# Side-chain preferences of a minibinder against a bacterial HTH cro/C1-type protein

A helical leucine lies at the centre of the binding site on the target, a bacterial HTH cro/C1-type domain-containing protein. Acidic side chains and a lysine surround this hydrophobic spot, which faces helices 2 and 3 of a 79-residue minibinder.

Target sequence: MQKRPVQPGRPAGSTTFDAELAQAFGAAVRALRMERGIAQESLANLAGIERSHMGKVERGEHMPTLAIIFKIAGALDCSTAALLAATESQLASSRA

Starting binder sequence: SELGRYEARHRRIKRLAAKHGQAARFSYAFEGFEKKAREVARLQREGRDPKKQRRFLRQLRDMLRIMRMMLLKHIAAAQ

Structure prediction before any mutation:
């Protein structure tokens, strides 16, 4: 059985969960953006953040601040609650 | 000019949003548009980076389309 990987020798519950969460959030953002037919560059512009930063967020390479989460939700025309619910759904899917 | 036309559409969208109490919802988008429009204006004055100018103009057009679609949705939902 292959468990959700933790780096060999790394304490459980550290940056591995943060990386998993960042990836789930990025996947939720990408899914909602694609559903709306919004290009990644346009989402970044509407959220008032740099395109390179949006790319990192969508790939799970950067954990967004709360302020950035609100900006992205606004640009997606959804509540932060909806965005975080989509994040939780992505997180559940990655563990199934 | 193309930039001038996009700026005029942006002003109309802002006026419509304010009329219907929706301006706060779009504050970041309005700022984003205005920042990008200033960048295009600067590049045009300098006569530089024609590929970048075209790219940024397309971004402005796309932002206007998206903002207008979202705004009209919220206006309709409020009625």
């Amino acid at each position: 059985m292959q468990k959700r990987p933790v780096q060999p020798g790394r304490p459980a519950g550290s940056t591995t969960f943060d990386a998993e969460l960042a990836q789930a959030f990025g996947a939720a953002v990408r899914a909602l953006r694609m559903e709306r037919g919004i290009a990644q560059e346009s989402l970044a512009n509407l959220a008032g953040i740099e395109r390179s930063h949006m790319g990192k967020v969508e790939r799970g390479e950067h954990m967004p601040t709360l302020a950035i989460i609100f900006k992205i939700a606004g640009a997606l025309d959804c509540s932060t609650a909806a965005l975080l619910a989509a994040t939780e759904s992505q997180l559940a899917s990655s563990r199934a | 000019s193309e930039l001038g036309r996009y700026e005029a559409r942006h002003r109309r969208i802002k006026r419509l949003a304010a009329k219907h109490g929706q301006a706060a919802r779009f504050s970041y988008a309005f700022e984003g548009f205005e920042k990008k429009a200033r960048e295009v204006a600067r590049l045009q004055r300098e006569g530089r980076d024609p590929k970048k100018q075209r790219r940024f103009l397309r971004q402005l057009r796309d932002m206007l389309r998206i903002m207008r679609m979202m705004l009209l949705k919220h206006i309709a939902a409020a009625q």

All structures and binding outcomes here are computational predictions, not measurements. Each step makes a substitution in the parent sequence, meaning the best binder up to that point.

## The Asp77 and Lys71 edges of the site

His74Thr replaces a helix 3 histidine that rests against target Asp77 and hydrogen-bonds to it. In the prediction, the mutant looks like a step backward. Threonine keeps the hydrogen bond but not the packing, suggesting that the ring contributes. Elsewhere, the binder gains contacts with target Leu76 and Asp77 but loses hydrogen bonds to Leu46 and Ser42.

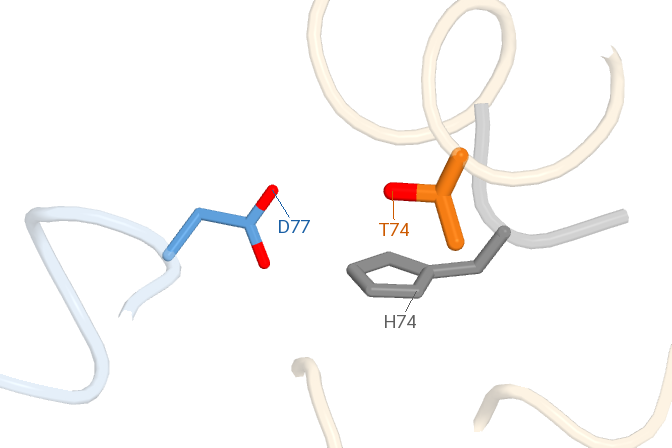
His74Thr beside target Asp77, with the old side chain in gray, the new one in orange and target residues in blue. Only one of the repeated predictions is pictured each time, with dashes for its possible hydrogen bonds; the text counts only contacts that most of the models share.

Tyr28Glu puts an acid on helix 2, where tyrosine lies against target Lys71. The variant's predicted binding falls far below that of the parent sequence. No reliable bound arrangement emerges, so a potential charge pair seems a poor exchange for the ring's nonpolar surface.

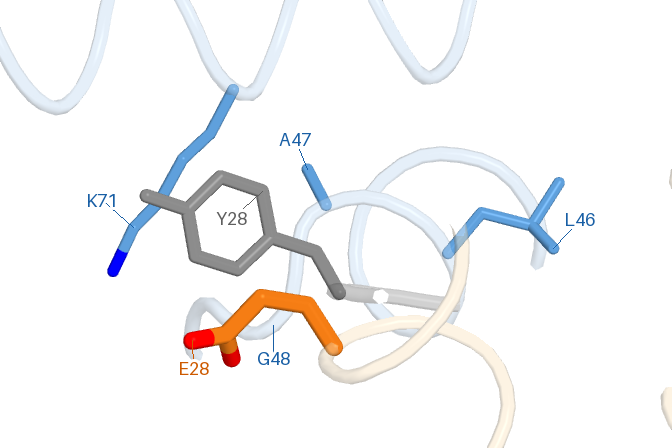
Tyr28Glu with target Leu46, Ala47, Gly48 and Lys71.

## The patch around target Leu46

Met67Phe alters a helix 3 methionine that contacts target Leu46. All told, the variant is predicted to bind much more weakly. The complex cannot be modelled with confidence; a rigid ring may not fit where a flexible chain does.

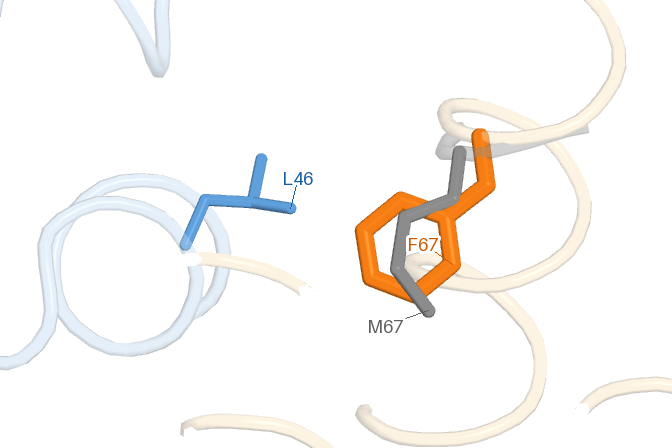
Met67Phe beside target Leu46.

Met63Lys, one turn earlier, changes a methionine lying across target Asn45 and Leu46. Computationally, this mutant looks like a major setback. It has no dependable placement, plausibly because burying a charge against leucine is costly.

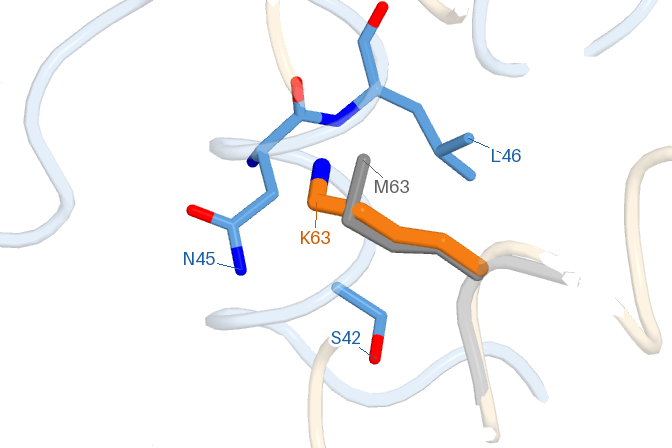
Met63Lys overlaid on the parent pose, with target Ser42, Asn45 and Leu46.

Ile66Trp enlarges a helix 3 residue that sits against target Ile38 and Leu46. The variant underperforms the parent sequence in modelled binding. Tryptophan keeps both contacts, reaches target Arg36 and Leu76, and hydrogen-bonds to the Ala75 backbone, while binder Asp62 loses its bond to target Ser42. These mostly added contacts do not explain the decline.

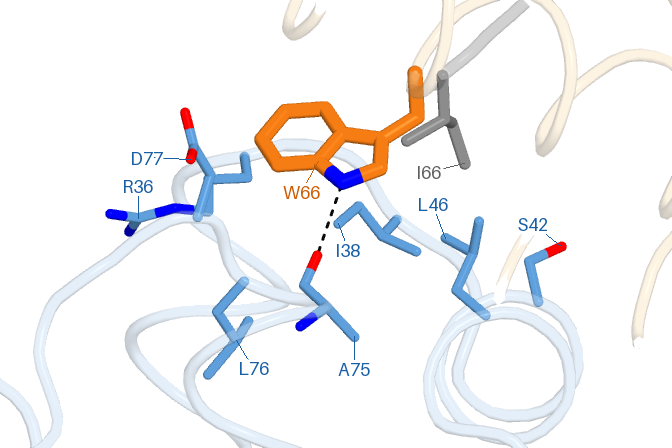
Ile66Trp among target Arg36, Ile38, Leu46, Ala75 and Leu76.

## The flanks of the central patch

Tyr28Asp places a short acid where the binder's tyrosine meets target Lys71. Overall, the variant is expected to bind more weakly. Aspartate touches Lys71 and forms a salt bridge, but binder Asp62 and His74 lose their interactions with target Ser42 and Asp77, respectively. The ion pair apparently does not repay the lost ring.

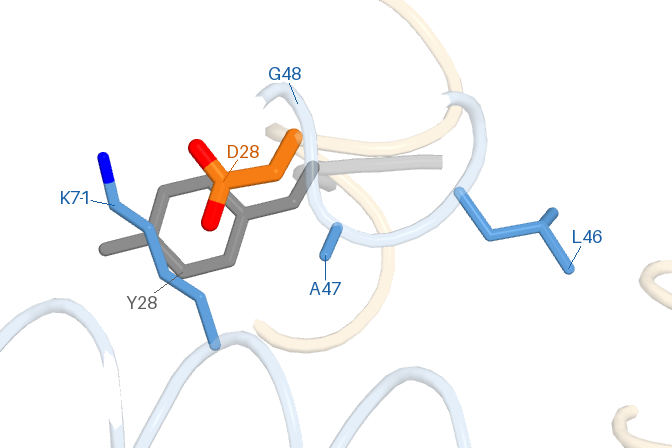
Tyr28Asp with target Leu46, Ala47, Gly48 and Lys71.

Met70Leu introduces branching at a helix 3 residue that leans on target Asp77. The prediction makes this look like a large step backward. Leucine still meets Asp77, but binder His74 no longer packs there, and binder Gln59 and Asp62 lose hydrogen bonds to target Asn45 and Ser42. The altered shape may shift how the helix sits.

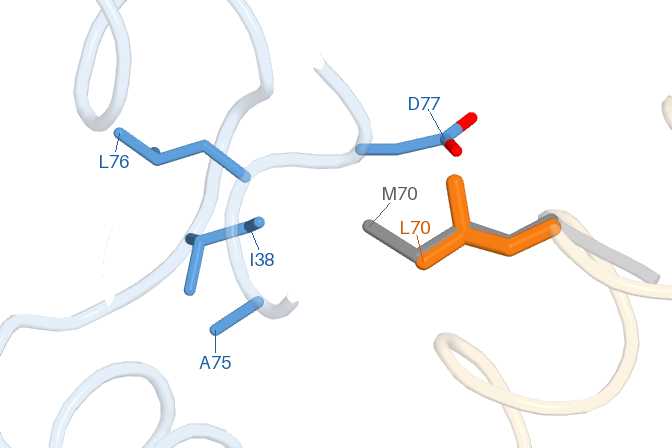
Met70Leu with target Ile38, Ala75, Leu76 and Asp77.

## The surface at target Asn45

Met63Leu keeps a hydrophobic residue where the binder covers target Asn45 and Leu46. Computed binding trails the parent sequence by a wide margin. No convincing complex forms, which suggests that hydrophobicity is insufficient without methionine's reach or flexibility.

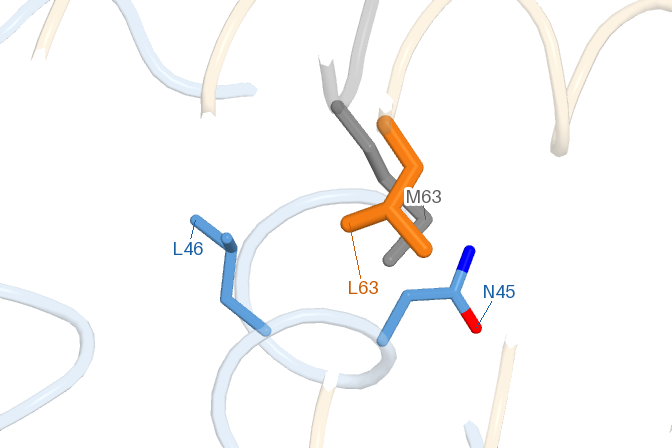
Met63Leu beside target Asn45 and Leu46.

Gly32Asp adds a side chain where helix 2 only grazes target Asn45. All told, predicted binding is far weaker. The binder's position becomes uncertain, perhaps because this close approach leaves no room for a carboxylate.

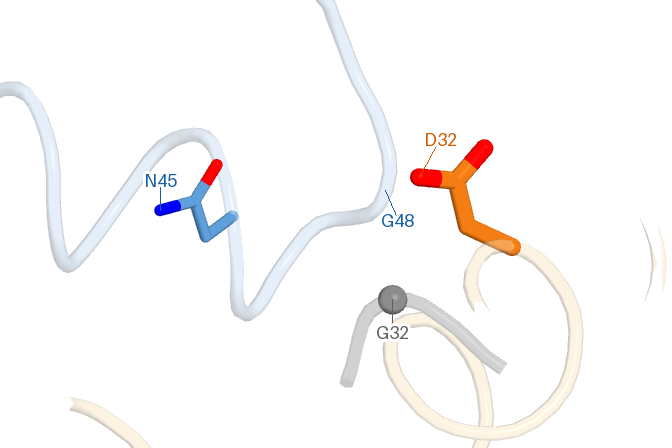
Gly32Asp near target Asn45 and Gly48.

Met63Tyr brings an aromatic ring to the methionine's contact with target Asn45 and Leu46. As modelled, the mutant looks like a severe loss. It finds no well-defined binding mode, and the ring is probably too broad or stiff for the space.

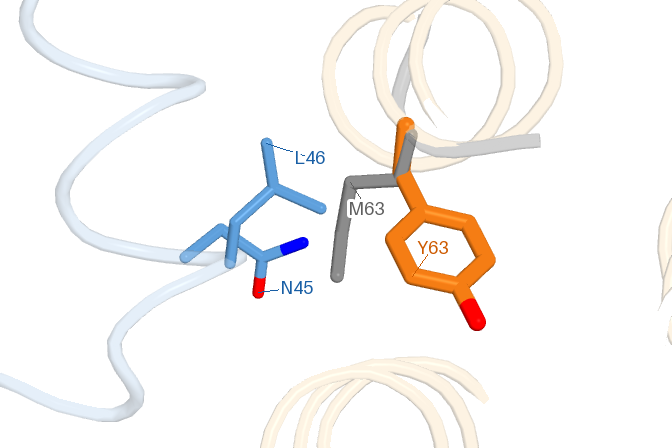
Met63Tyr beside target Asn45 and Leu46.

## The target helix at Lys71 and the rim at Ser42

Tyr28Trp enlarges the binder ring that rests on target Lys71. The variant's predicted binding falls short of the parent sequence, which is still the starting design. Tryptophan touches target Phe70 as well as Lys71, so the contacts offer no clear reason for the drop.

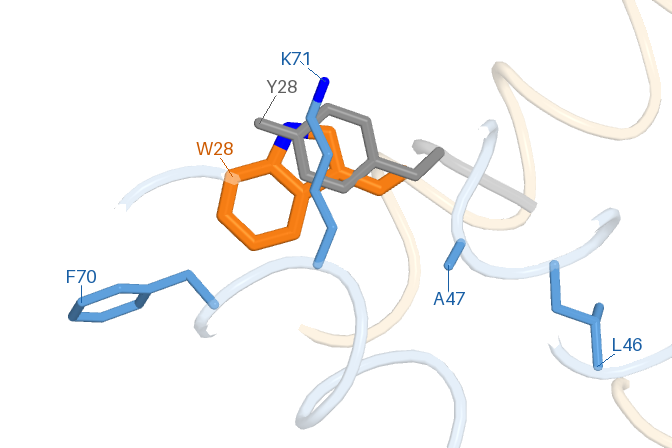
Tyr28Trp with target Leu46, Ala47, Phe70 and Lys71.

Ala29Lys lengthens a helix 2 residue whose backbone hydrogen-bonds to that of target Leu46. Overall, the variant is predicted to bind much more strongly, and it becomes the parent sequence. In place of the old bond, lysine lies against target Leu46 and Ala75 and hydrogen-bonds to the Gly74 backbone. Its methylene groups probably cover nonpolar surface while its amine reaches a polar partner.

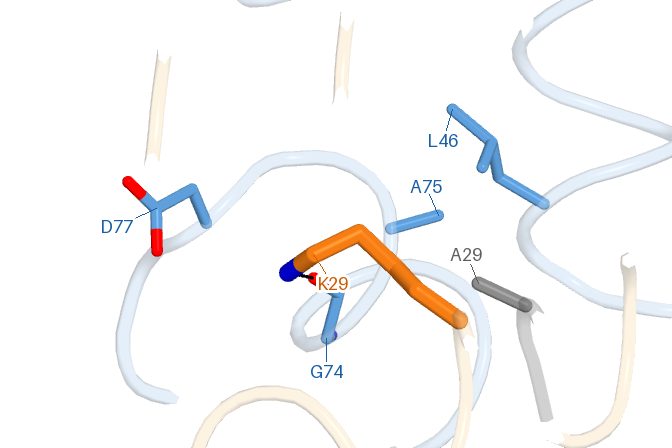
Ala29Lys with target Leu46, Gly74, Ala75 and Asp77.

Asp62Thr removes a helix 3 carboxylate that hydrogen-bonds to target Ser42. The mutant looks like an improvement in the prediction and is carried forward. Threonine only brushes Ser42, so new contacts do not account for the gain. Shedding a negative charge near an acidic surface may help.

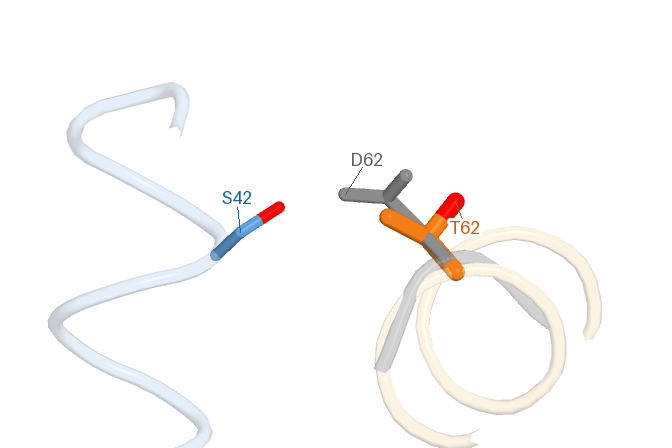
Asp62Thr beside target Ser42.

Tyr28Ile exchanges the binder's ring, which now contacts target Phe70 and Lys71, for a branched aliphatic group. In computed binding the variant outperforms the parent sequence and replaces it. Isoleucine settles against target Lys71 and Gly74. A compact nonpolar group may suit the shallow surface left by that glycine.

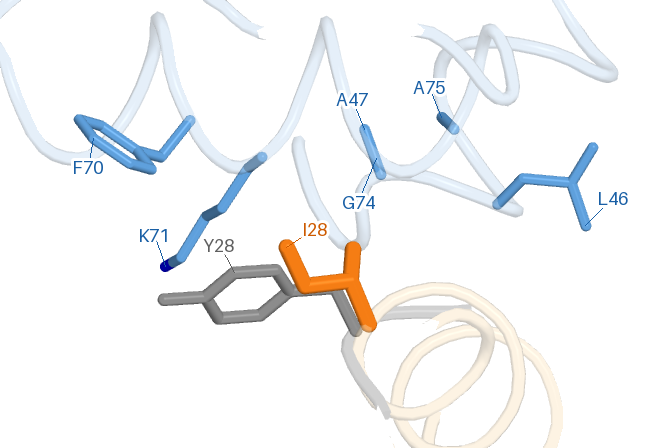
Tyr28Ile with target Leu46, Phe70, Lys71, Gly74 and Ala75.

## The target stretch from Asn45 to Gly48

Met63Gln, made in the Tyr28Ile/Ala29Lys/Asp62Thr parent sequence, changes the side chain over target Asn45 and Leu46 to an amide. All told, much weaker binding is expected. No trustworthy pose results. Since glutamine roughly preserves length and flexibility, methionine's nonpolar character seems to matter too.

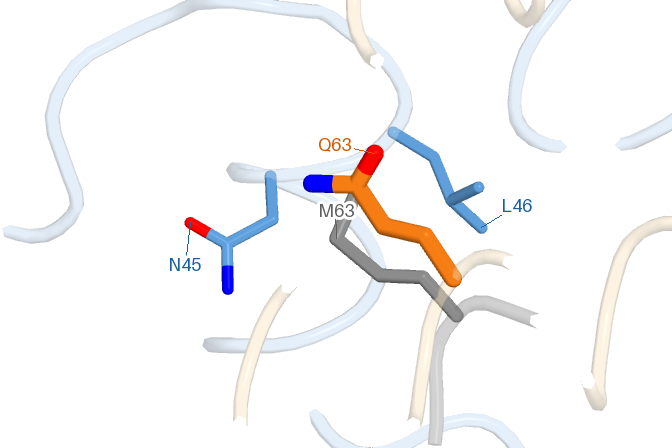
Met63Gln beside target Asn45 and Leu46.

Gly32Phe adds a ring where the binder lightly touches target Asn45, Leu46 and Gly48. In silico, the mutant looks like a long step backward. It has no reliable docking geometry, as with aspartate, and crowding would explain both results.

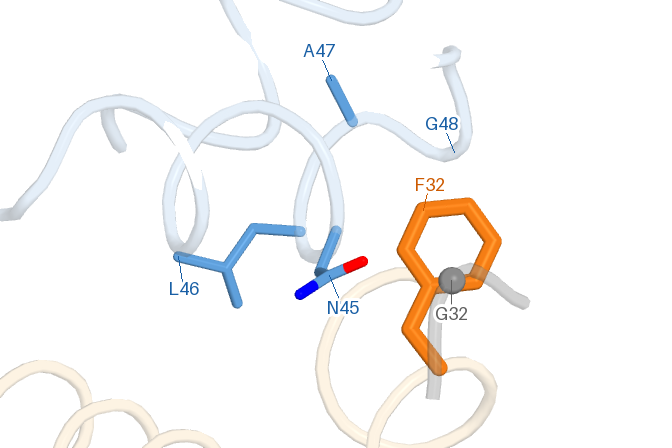
Gly32Phe with target Asn45, Leu46, Ala47 and Gly48.

## The loop at target Asp77

Phe26His puts a polar ring at a helix 2 position in marginal contact with target Asp77. The variant greatly underperforms the parent sequence in predicted binding. Its placement is unresolved, which so slight a contact cannot explain; phenylalanine may instead support the binder's own helix packing.

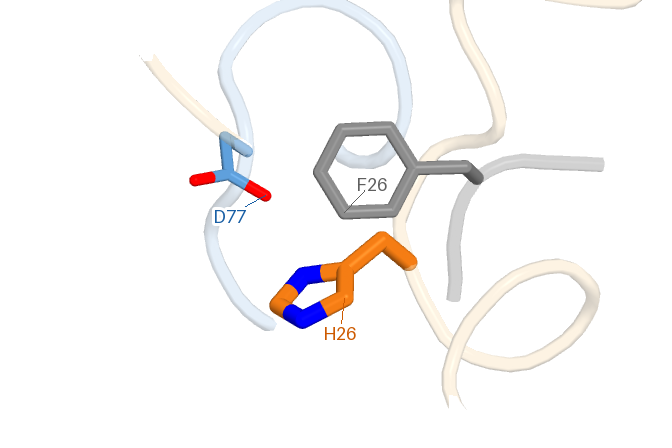
Phe26His overlaid on the parent pose near target Asp77.

Phe26Asp replaces the same ring, just within reach of target Asp77, with an acid. Overall, the variant is computed to bind far more weakly. Again no credible complex emerges. Loss of hydrophobic bulk fits both substitutions, and repulsion from Asp77 could add to it here.

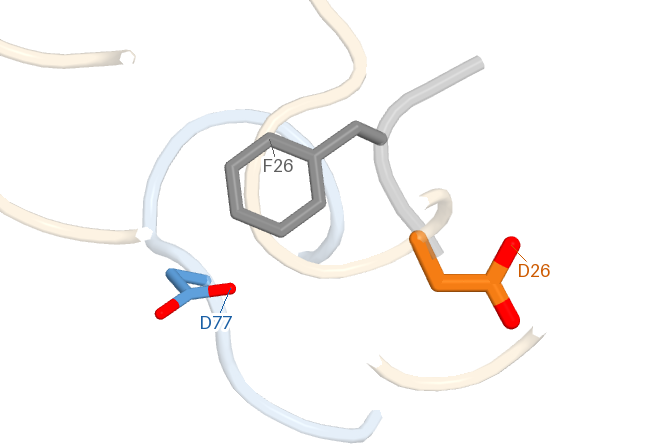
Phe26Asp overlaid on the parent pose near target Asp77.

Met70Arg introduces a positive charge where the binder's methionine rests on target Asp77. The modelled mutant looks like a setback. Arginine packs against Asp77 and forms a salt bridge with it, but also presses against target Arg36. Repulsion between the arginines may outweigh the new pairing.

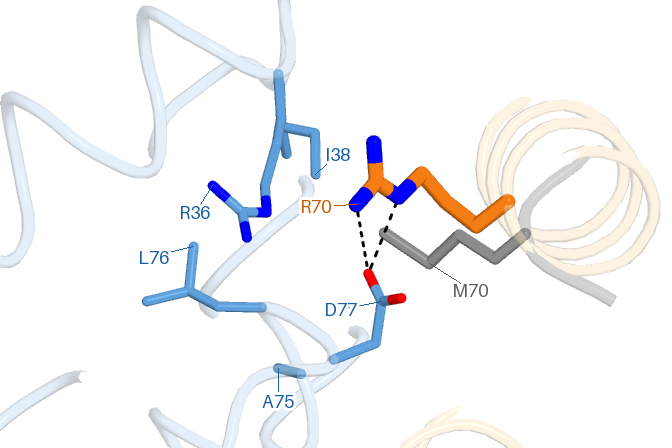
Met70Arg with target Arg36, Ile38, Ala75, Leu76 and Asp77.

## The whole interface

The best design in the series is Tyr28Ile/Ala29Lys/Asp62Thr. Its interface is confidently modelled, and its predicted binding is far better than that of the starting design.

Final binder sequence: SELGRYEARHRRIKRLAAKHGQAARFSIKFEGFEKKAREVARLQREGRDPKKQRRFLRQLRTMLRIMRMMLLKHIAAAQ

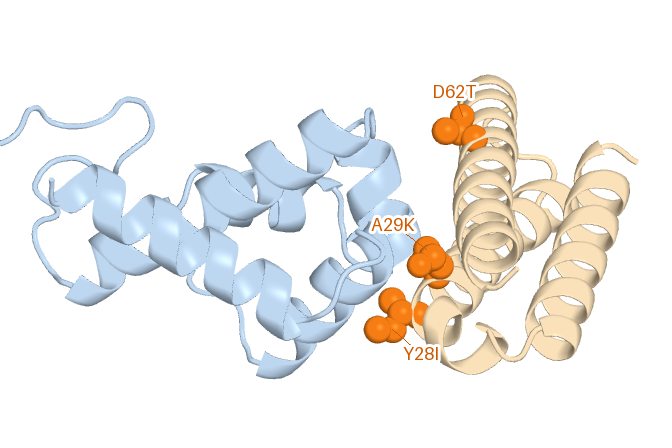
The final complex, with the target in pale blue, the binder in pale orange and side chains that differ from the start as orange spheres.

The predictions favor a binder that surrounds target Leu46 with well-fitted nonpolar side chains: Met63, Ile66 and Met67 on helix 3. Methionine at position 63 is strongly preferred over lysine, leucine, tyrosine and glutamine. On either side of this core, binder Gln59 hydrogen-bonds to target Glu41 and Asn45, although no step tests it, and binder Met70 and His74 meet target Asp77.

On helix 2, the largest predicted gain comes from Lys29, which combines nonpolar packing with a hydrogen bond to the target backbone and, in the final design, a salt bridge to target Asp77. The predictions also favor compact, hydrophobic isoleucine at binder position 28, glycine at 32, phenylalanine at 26 and, on helix 3, threonine over aspartate at 62.

They disfavor aromatic rings at binder positions 63, 66 and 67, acids or tryptophan at 28, added bulk at 32, polar residues at 26, leucine or arginine at 70, and threonine at 74. Extra contacts or a new salt bridge do not by themselves improve predicted binding to this target; the side chain apparently must also suit the shape and charge of its surroundings.